Substitutions in a minibinder against a DNA alkylation repair enzyme

The starting design is an 87-residue minibinder that lays its first and third helices and its terminal loop against a DNA alkylation repair enzyme from Alphaproteobacteria. All complexes described here are computed models, and the binding outcomes drawn from them are predictions rather than measurements.

Target sequence: MSEALQALCAALQAQGTAERADWDRQYHKSDLDHWGVKQPDLDKCVRAQAKLLSREEILTLAEALWQPPVWDCRIAAGKLLALPRVKASDALWKYLTRHLPEMTGWAVMDIHAKAAGKCLLADPGLLDEVEEWTREPSFWMRRAALVLTLPFAARGRDPERILGWAAGYVSDREWFIQKAIGWWLRTLSKHNPARVEEFLDAHGDQLMAVARREATKYLA

Starting design: MSVIDSNFDYLRPMLNLFRRYVSPDNPRVKEFAAAFSAVAELYSRAAFARSSGEDSSELEAELEDAIDELMSMLFDLYDEFFDGFDQ

Folding the sequences together gives this model.
Amino acid sequence: MSEALQALCAALQAQGTAERADWDRQYHKSDLDHWGVKQPDLDKCVRAQAKLLSREEILTLAEALWQPPVWDCRIAAGKLLALPRVKASDALWKYLTRHLPEMTGWAVMDIHAKAAGKCLLADPGLLDEVEEWTREPSFWMRRAALVLTLPFAARGRDPERILGWAAGYVSDREWFIQKAIGWWLRTLSKHNPARVEEFLDAHGDQLMAVARREATKYLA
Amino acid sequence: MSVIDSNFDYLRPMLNLFRRYVSPDNPRVKEFAAAFSAVAELYSRAAFARSSGEDSSELEAELEDAIDELMSMLFDLYDEFFDGFDQ
Repeated sequence: MSEALQALCAALQAQGTAERADWDRQYHKSDLDHWGVKQPDLDKCVRAQAKLLSREEILTLAEALWQPPVWDCRIAAGKLLALPRVKASDALWKYLTRHLPEMTGWAVMDIHAKAAGKCLLADPGLLDEVEEWTREPSFWMRRAALVLTLPFAARGRDPERILGWAAGYVSDREWFIQKAIGWWLRTLSKHNPARVEEFLDAHGDQLMAVARREATKYLA
Repeated sequence: MSVIDSNFDYLRPMLNLFRRYVSPDNPRVKEFAAAFSAVAELYSRAAFARSSGEDSSELEAELEDAIDELMSMLFDLYDEFFDGFDQ
């Protein structure tokens, strides 16, 4: 496992540039070190390393990628766990919940949403834990409740509980919360445009423009 | 720190980064610069109204809208110039 971590980190560092790192740190709202790896190159490095590993070794590598204080490693972990052959498990959910408070900024959390979706769709009872995040003082934690449940919106599955959480956020002036409301509604609108229109009729005047703009992107 | 202050601090360095790593002469960078200047003016006016004990609520609503637009421009431009995440 230490060899897999060293190999992936070496490959990532070989692709990165200081110029890109300077950009990425500001854009991602992150205090972590950045190696400045472009997303397509990061994808390639992750896929190449994953081919050498079992499913169990992928999860172990994803955990180990939290050891360096490096943004690109946190993104690589999320990309590894998003791979189709990584399945829902108690170990995956424990990984997600253990590291979630350290997913500050928007990007590291967003890249983990697919892995979270695997667990939540397989065991919707875990939504009870997600609901607790809606009451957290950190808006990144409250945002996680919307972002990590996007797979429900993408399938049009049982949206009412999460829409209730979103309704509780409509007066929050944090732009990233408003963007997440809009993202959830946009995603749902492909399956249930009438429900999105109903949400906007009830709450639209409290929303920021980004939320309304995102929510209506695919509506007639 | 207020949400408005936090968002302005996030946006403040972005203009210089676009000028440095894209170009000060690029039309999209100039567009961002104009939008940033509008935000900066509203920010200063709102701060002055608050420090003077005046009602700043209309200025703060205008500032929120201007920041929303500038944030949206930032994400669009980053995707265009730097291969950002698909959204």

Binder helix 1 runs along target W23, Q26 and Y27. Helix 3 sets F75 among target Y27, W106, W175 and F176, while its E64 and D68 pair with target R173 and R213. Below, substituted positions belong to the binder, and the residues they contact belong to the target.

1. The first mutant changes Y to M at position 10, Y to L at 21 and 78, and D to N at 79. The tyrosines hydrogen-bond to the Y27 backbone, D22 and D24, respectively; D79 grazes Y27. The mutant greatly underperforms the starting design in silico. Much of the packing survives, but these bonds disappear, which may explain the decline.

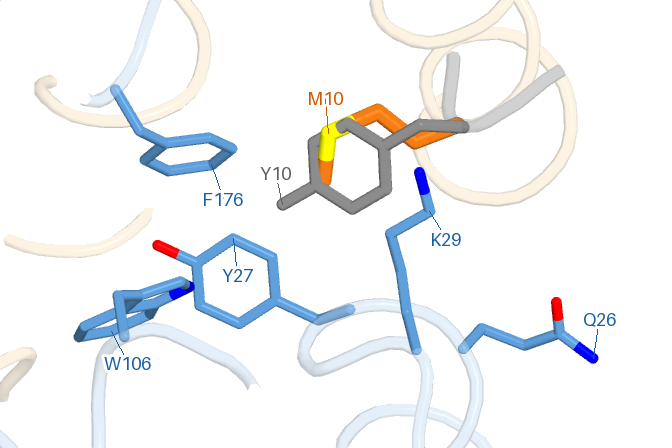
Y to M at position 10 near target Y27 and K29, with the old side chain gray, the new one orange and target residues blue. Each close-up shows one of several predicted models, with close polar atoms joined by dashes; only those that persist from model to model count as bonds in the text.

2. D to I at position 79 and D to L at 83 replace acids that only brush the target, near Y27 and Q39. Predicted binding is far weaker. I79 reaches W106 and W183, and L83 meets Q39 and A107, but the binder shifts and helix 1 loses contacts, apparently a poor exchange.

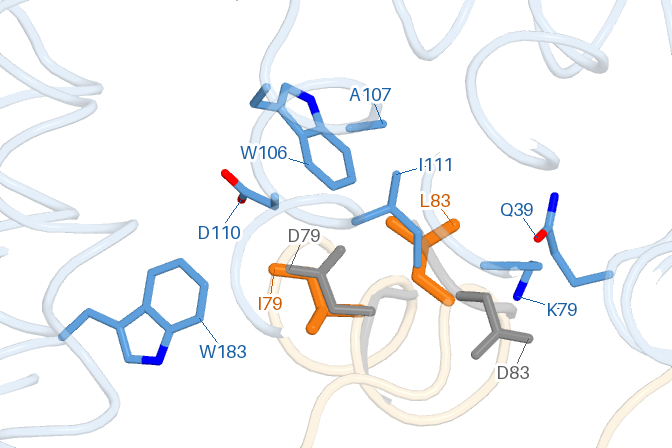
D to I at 79 and D to L at 83 near target Q39, W106 and W183, with the old binder overlaid on the new pose.

3. The substitutions are F to W at position 18, Y to F at 21, E to Q at 64 and Q to K at 87. In the parent, F18 touches W23, Y21 bonds to D22, E64 pairs with R173, and Q87 skims R186. This mutant is predicted to bind much more weakly. Both new rings still meet W23, so the lost D22 bond and R173 salt bridge are plausible causes.

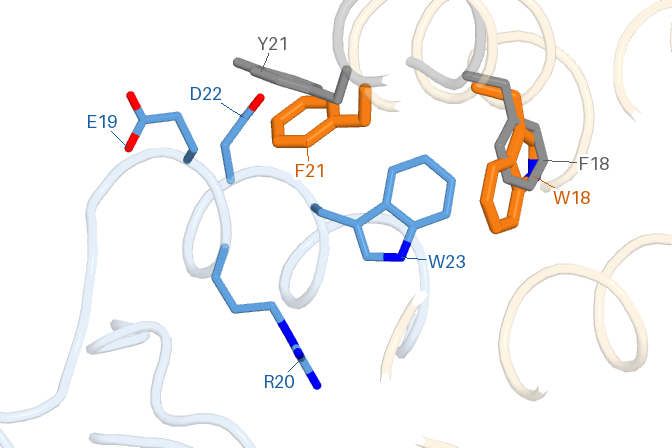
F to W at 18 and Y to F at 21 beside target E19, D22 and W23.

4. L to K at position 17 and L to D at 74 accompany E to Q at 64 and Q to E at 87. The leucines cover W23, Q26 and Y27, and E64 engages R173. In silico, the mutant underperforms severely. Its placement is too uncertain to assign contacts, although charges facing an aromatic surface are probably unfavorable.

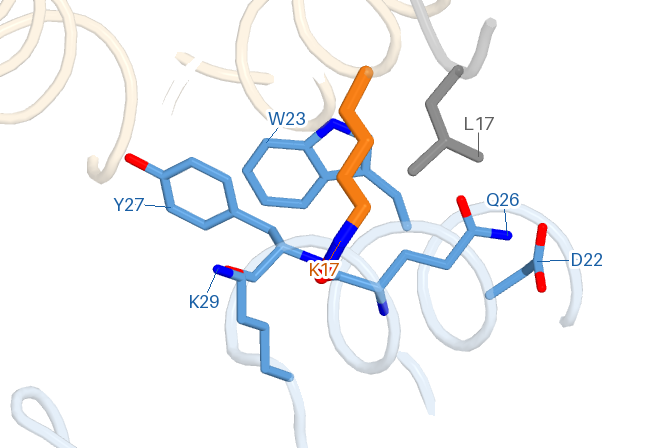
L to K at 17 with target W23, Q26 and Y27.

5. This mutant carries L to I at position 17, E to F at 64, Y to E at 78 and F to I at 85. The original partners include W23, R173, D24 and, for F85, a patch around W71, W106 and I111. Binding is expected to weaken greatly. The binder moves, I17 and E78 lack contact with W23, and I85 retains only Q39 and W106, suggesting broadly disrupted packing.

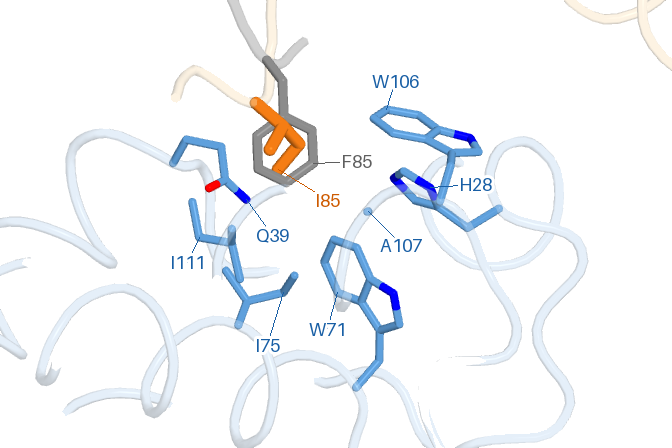
F to I at 85 among target Q39, W71, W106 and I111.

6. The changes are L to Y at position 17, E to M at 64, L to D at 74 and F to H at 82. Beforehand, L17 and F82 contact W23, E64 pairs with R173, and L74 rests on Y27. The mutant underperforms the parent in silico. Y17 and H82 leave W23, D74 scarcely reaches Y27, and the salt bridge is gone; new hydrogen bonds from helix 1 seem insufficient compensation.

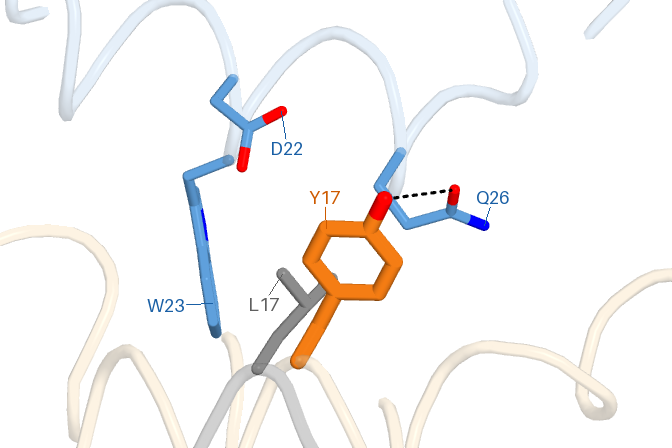
L to Y at 17 beside target D22, W23 and Q26.

7. S to D at position 6 joins E to W at 64. S6 lies at the fringe of K29, while E64 contacts R173 and M208. Weaker binding is predicted. D6 finds no lasting partner, and W64 leans on R173 without balancing its charge, a likely cost.

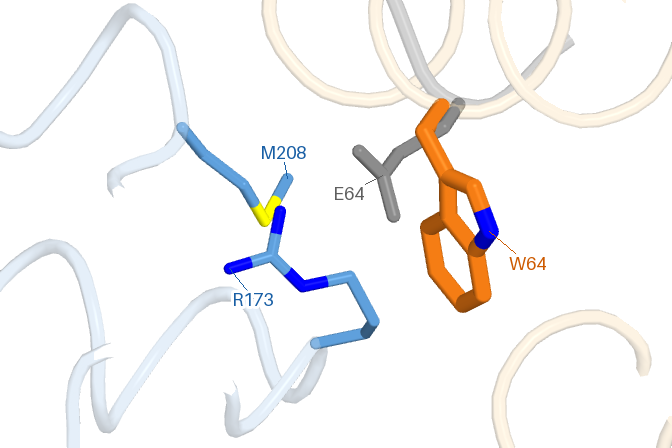
E to W at 64 with target R173 and M208.

8. Here the substitutions are N to V at position 7, R to K at 20, E to L at 64 and Q to G at 87. Binder R20 and E64 form salt bridges with D22 and R173; the others are marginal. The mutant underperforms by a wide margin in silico. K20 hardly reaches D22 and L64 touches only M208, pointing to lost charge pairing.

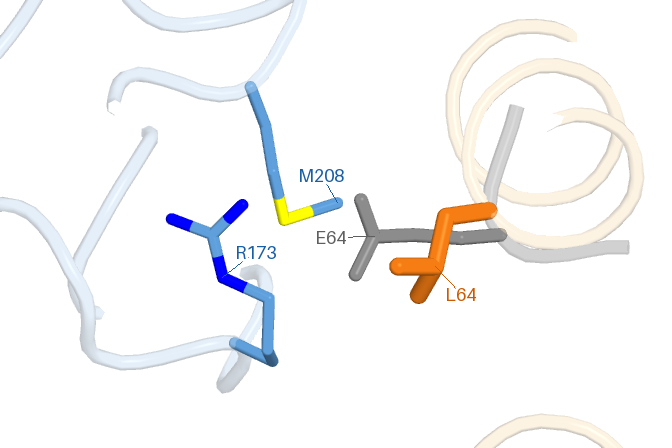
E to L at 64 with target R173 and M208.

9. Y to W at position 10 and L to F at 17 combine with M to L at 71 and F to L at 75. The original residues cover the target's aromatic surface, including W23, Y27 and W175. The mutant is predicted to bind more weakly. W10 keeps the backbone bond and adds F176, but L75 loses W106 and F176, and F17 loses Q26, perhaps outweighing that gain.

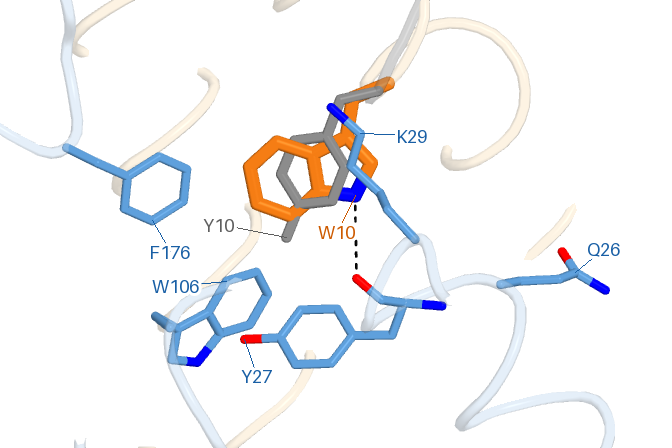
Y to W at 10 near target Y27, K29 and F176.

10. The mutant changes F to V at position 18, D to E at 68, M to G at 71 and F to I at 82. Both phenylalanines touch W23, M71 meets W175, and D68 engages R213 and the V210 backbone. Predicted binding falls sharply. No reliable arrangement emerges, so contacts cannot explain this, though glycine may destabilize helix 3.

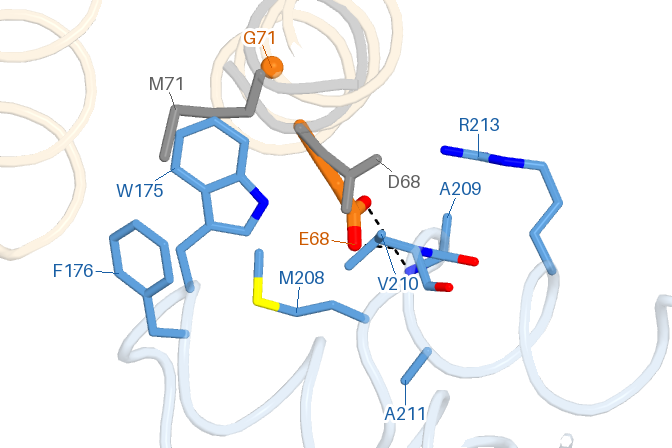
D to E at 68 and M to G at 71 with target W175, V210 and R213.

11. Y to F at position 10 and S to F at 72 replace residues that hydrogen-bond to the Y27 backbone and R213. Modelled binding is much weaker. F10 now lies against K29 and F176, and F72 against R213, without either bond. One or both hydroxyls therefore seem valuable.

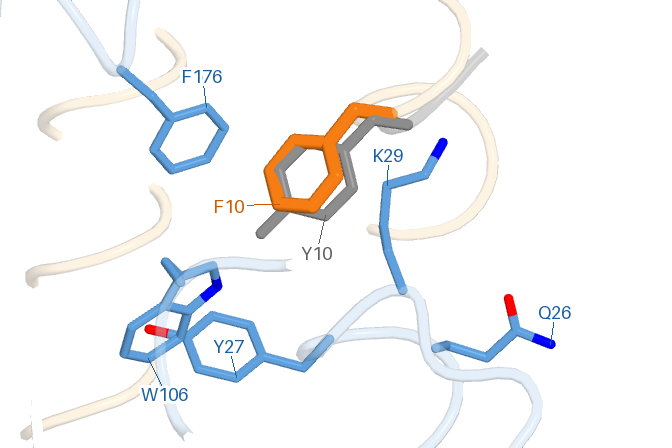
Y to F at 10 near target Y27, K29 and F176.

12. F to L is introduced at positions 18 and 85. F18 touches W23, and F85 spans Q39, W71, W106, A107 and I111. The mutant outperforms the starting design in silico and becomes the parent. L18 keeps W23, while L85 retains only Q39 and A107. Binder Q87 now rests on W183 and bonds through its backbone to R186, so a better seated terminus may offset the lost packing.

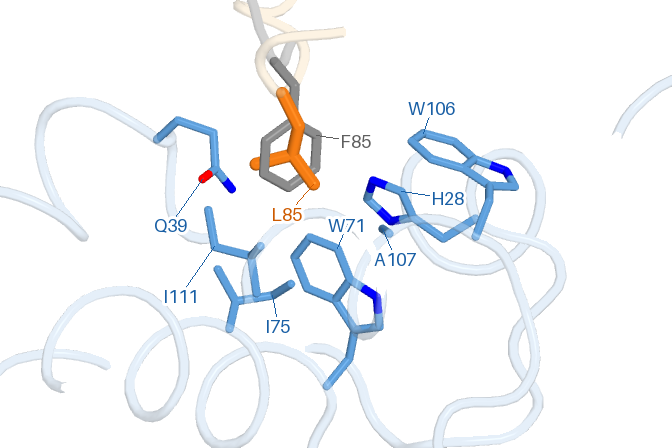
F to L at 85 among target Q39, W71, W106 and A107.

13. The substitutions are V to P at position 3, S to R at 6, S to A at 52 and Y to S at 78. V3 touches E174, S6 grazes K29, and S52 has no regular partner. Y78 covers W23 and Y27 and bonds to target R20 and D24. The mutant is predicted to bind more tightly, and all four changes carry forward. P3 adds R173, R6 pairs with E174, and binder D83 pairs with target R20. These salt bridges plausibly compensate for S78 touching only Y27.

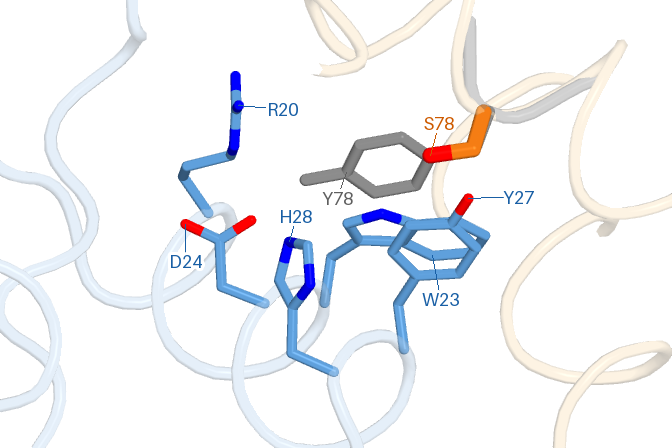
Y to S at 78 beside target R20, W23, D24 and Y27.

14. R to H at position 6 comes with M to I at 14, E to W at 64 and S to L at 78. R6 and E64 pair with E174 and R173, M14 spans W23, Q26 and Y27, and S78 touches Y27. The mutant greatly underperforms its parent in silico. H6 hydrogen-bonds to E174 and L78 gains W23, but both salt bridges vanish and I14 keeps only Y27, probably the larger effects.

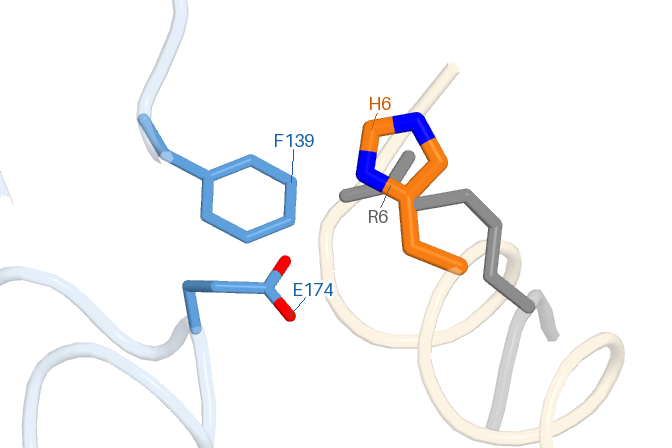
R to H at 6 with target F139 and E174.

15. S to T at position 72 and F to M at 75 alter a hydrogen-bonding partner of R213 and the ring amid Y27, W106, W175 and F176. Predicted binding is essentially unchanged, and the parent is retained. T72 and M75 keep the same partners, suggesting that a hydroxyl and a flexible hydrophobic chain suffice.

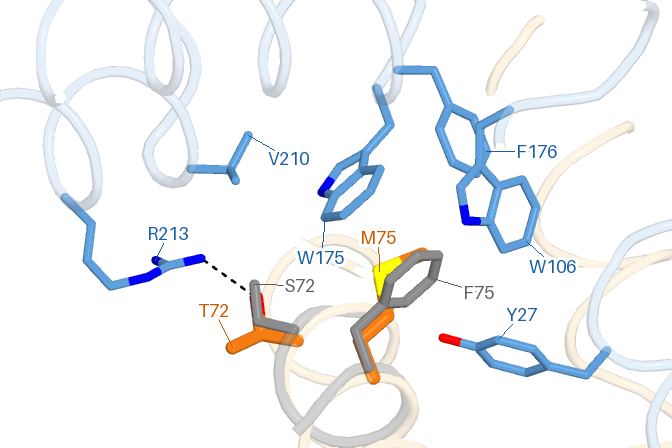
S to T at 72 and F to M at 75 with target Y27, W106, W175 and R213.

16. F to M at position 75, in the aromatic cluster, is paired with D to K at 76, which lacks a stable contact. The mutant performs comparably to the parent in silico and is not adopted. M75 again preserves the packing, and K76 remains unengaged, which may explain why the charge reversal is tolerated.

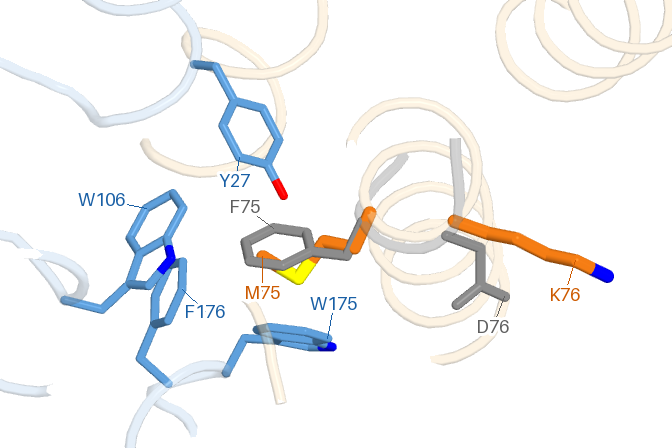
F to M at 75 and D to K at 76 with target Y27, W106, W175 and F176.

The best design overall is mutant 13, which differs from the start by P3, R6, L18, A52, S78 and L85: MSPIDRNFDYLRPMLNLLRRYVSPDNPRVKEFAAAFSAVAELYSRAAFARSAGEDSSELEAELEDAIDELMSMLFDLSDEFFDGLDQ

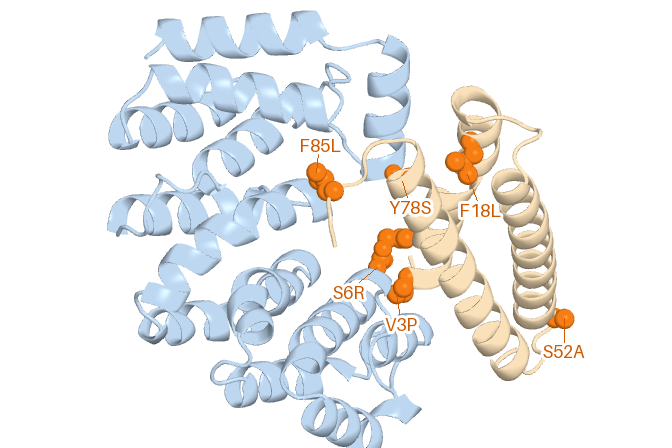
The final complex, with the target pale blue, the binder pale orange and side chains that differ from the start as orange spheres.

The predictions favor a binder that covers target W23, Y27, W106, W175 and F176 with hydrophobic side chains: M14, L17, L18, M71, L74, F82, and F or M at position 75. Around this center, they favor hydrogen bonds from binder Y10, Y21 and S or T at 72, and complementary charges from binder R6, E64, D68 and D83 facing target E174, R173, R213 and R20. Extra bulk is not always needed, since the best design has smaller residues at 18, 78 and 85.

The predictions disfavor charges at 17 and 74, hydrophobic replacement of the acids at 79 and 83, and trading polar bonds for packing; every mutant lacking E64 underperforms in silico. Because substitutions always come in groups, these preferences for individual positions remain inferences.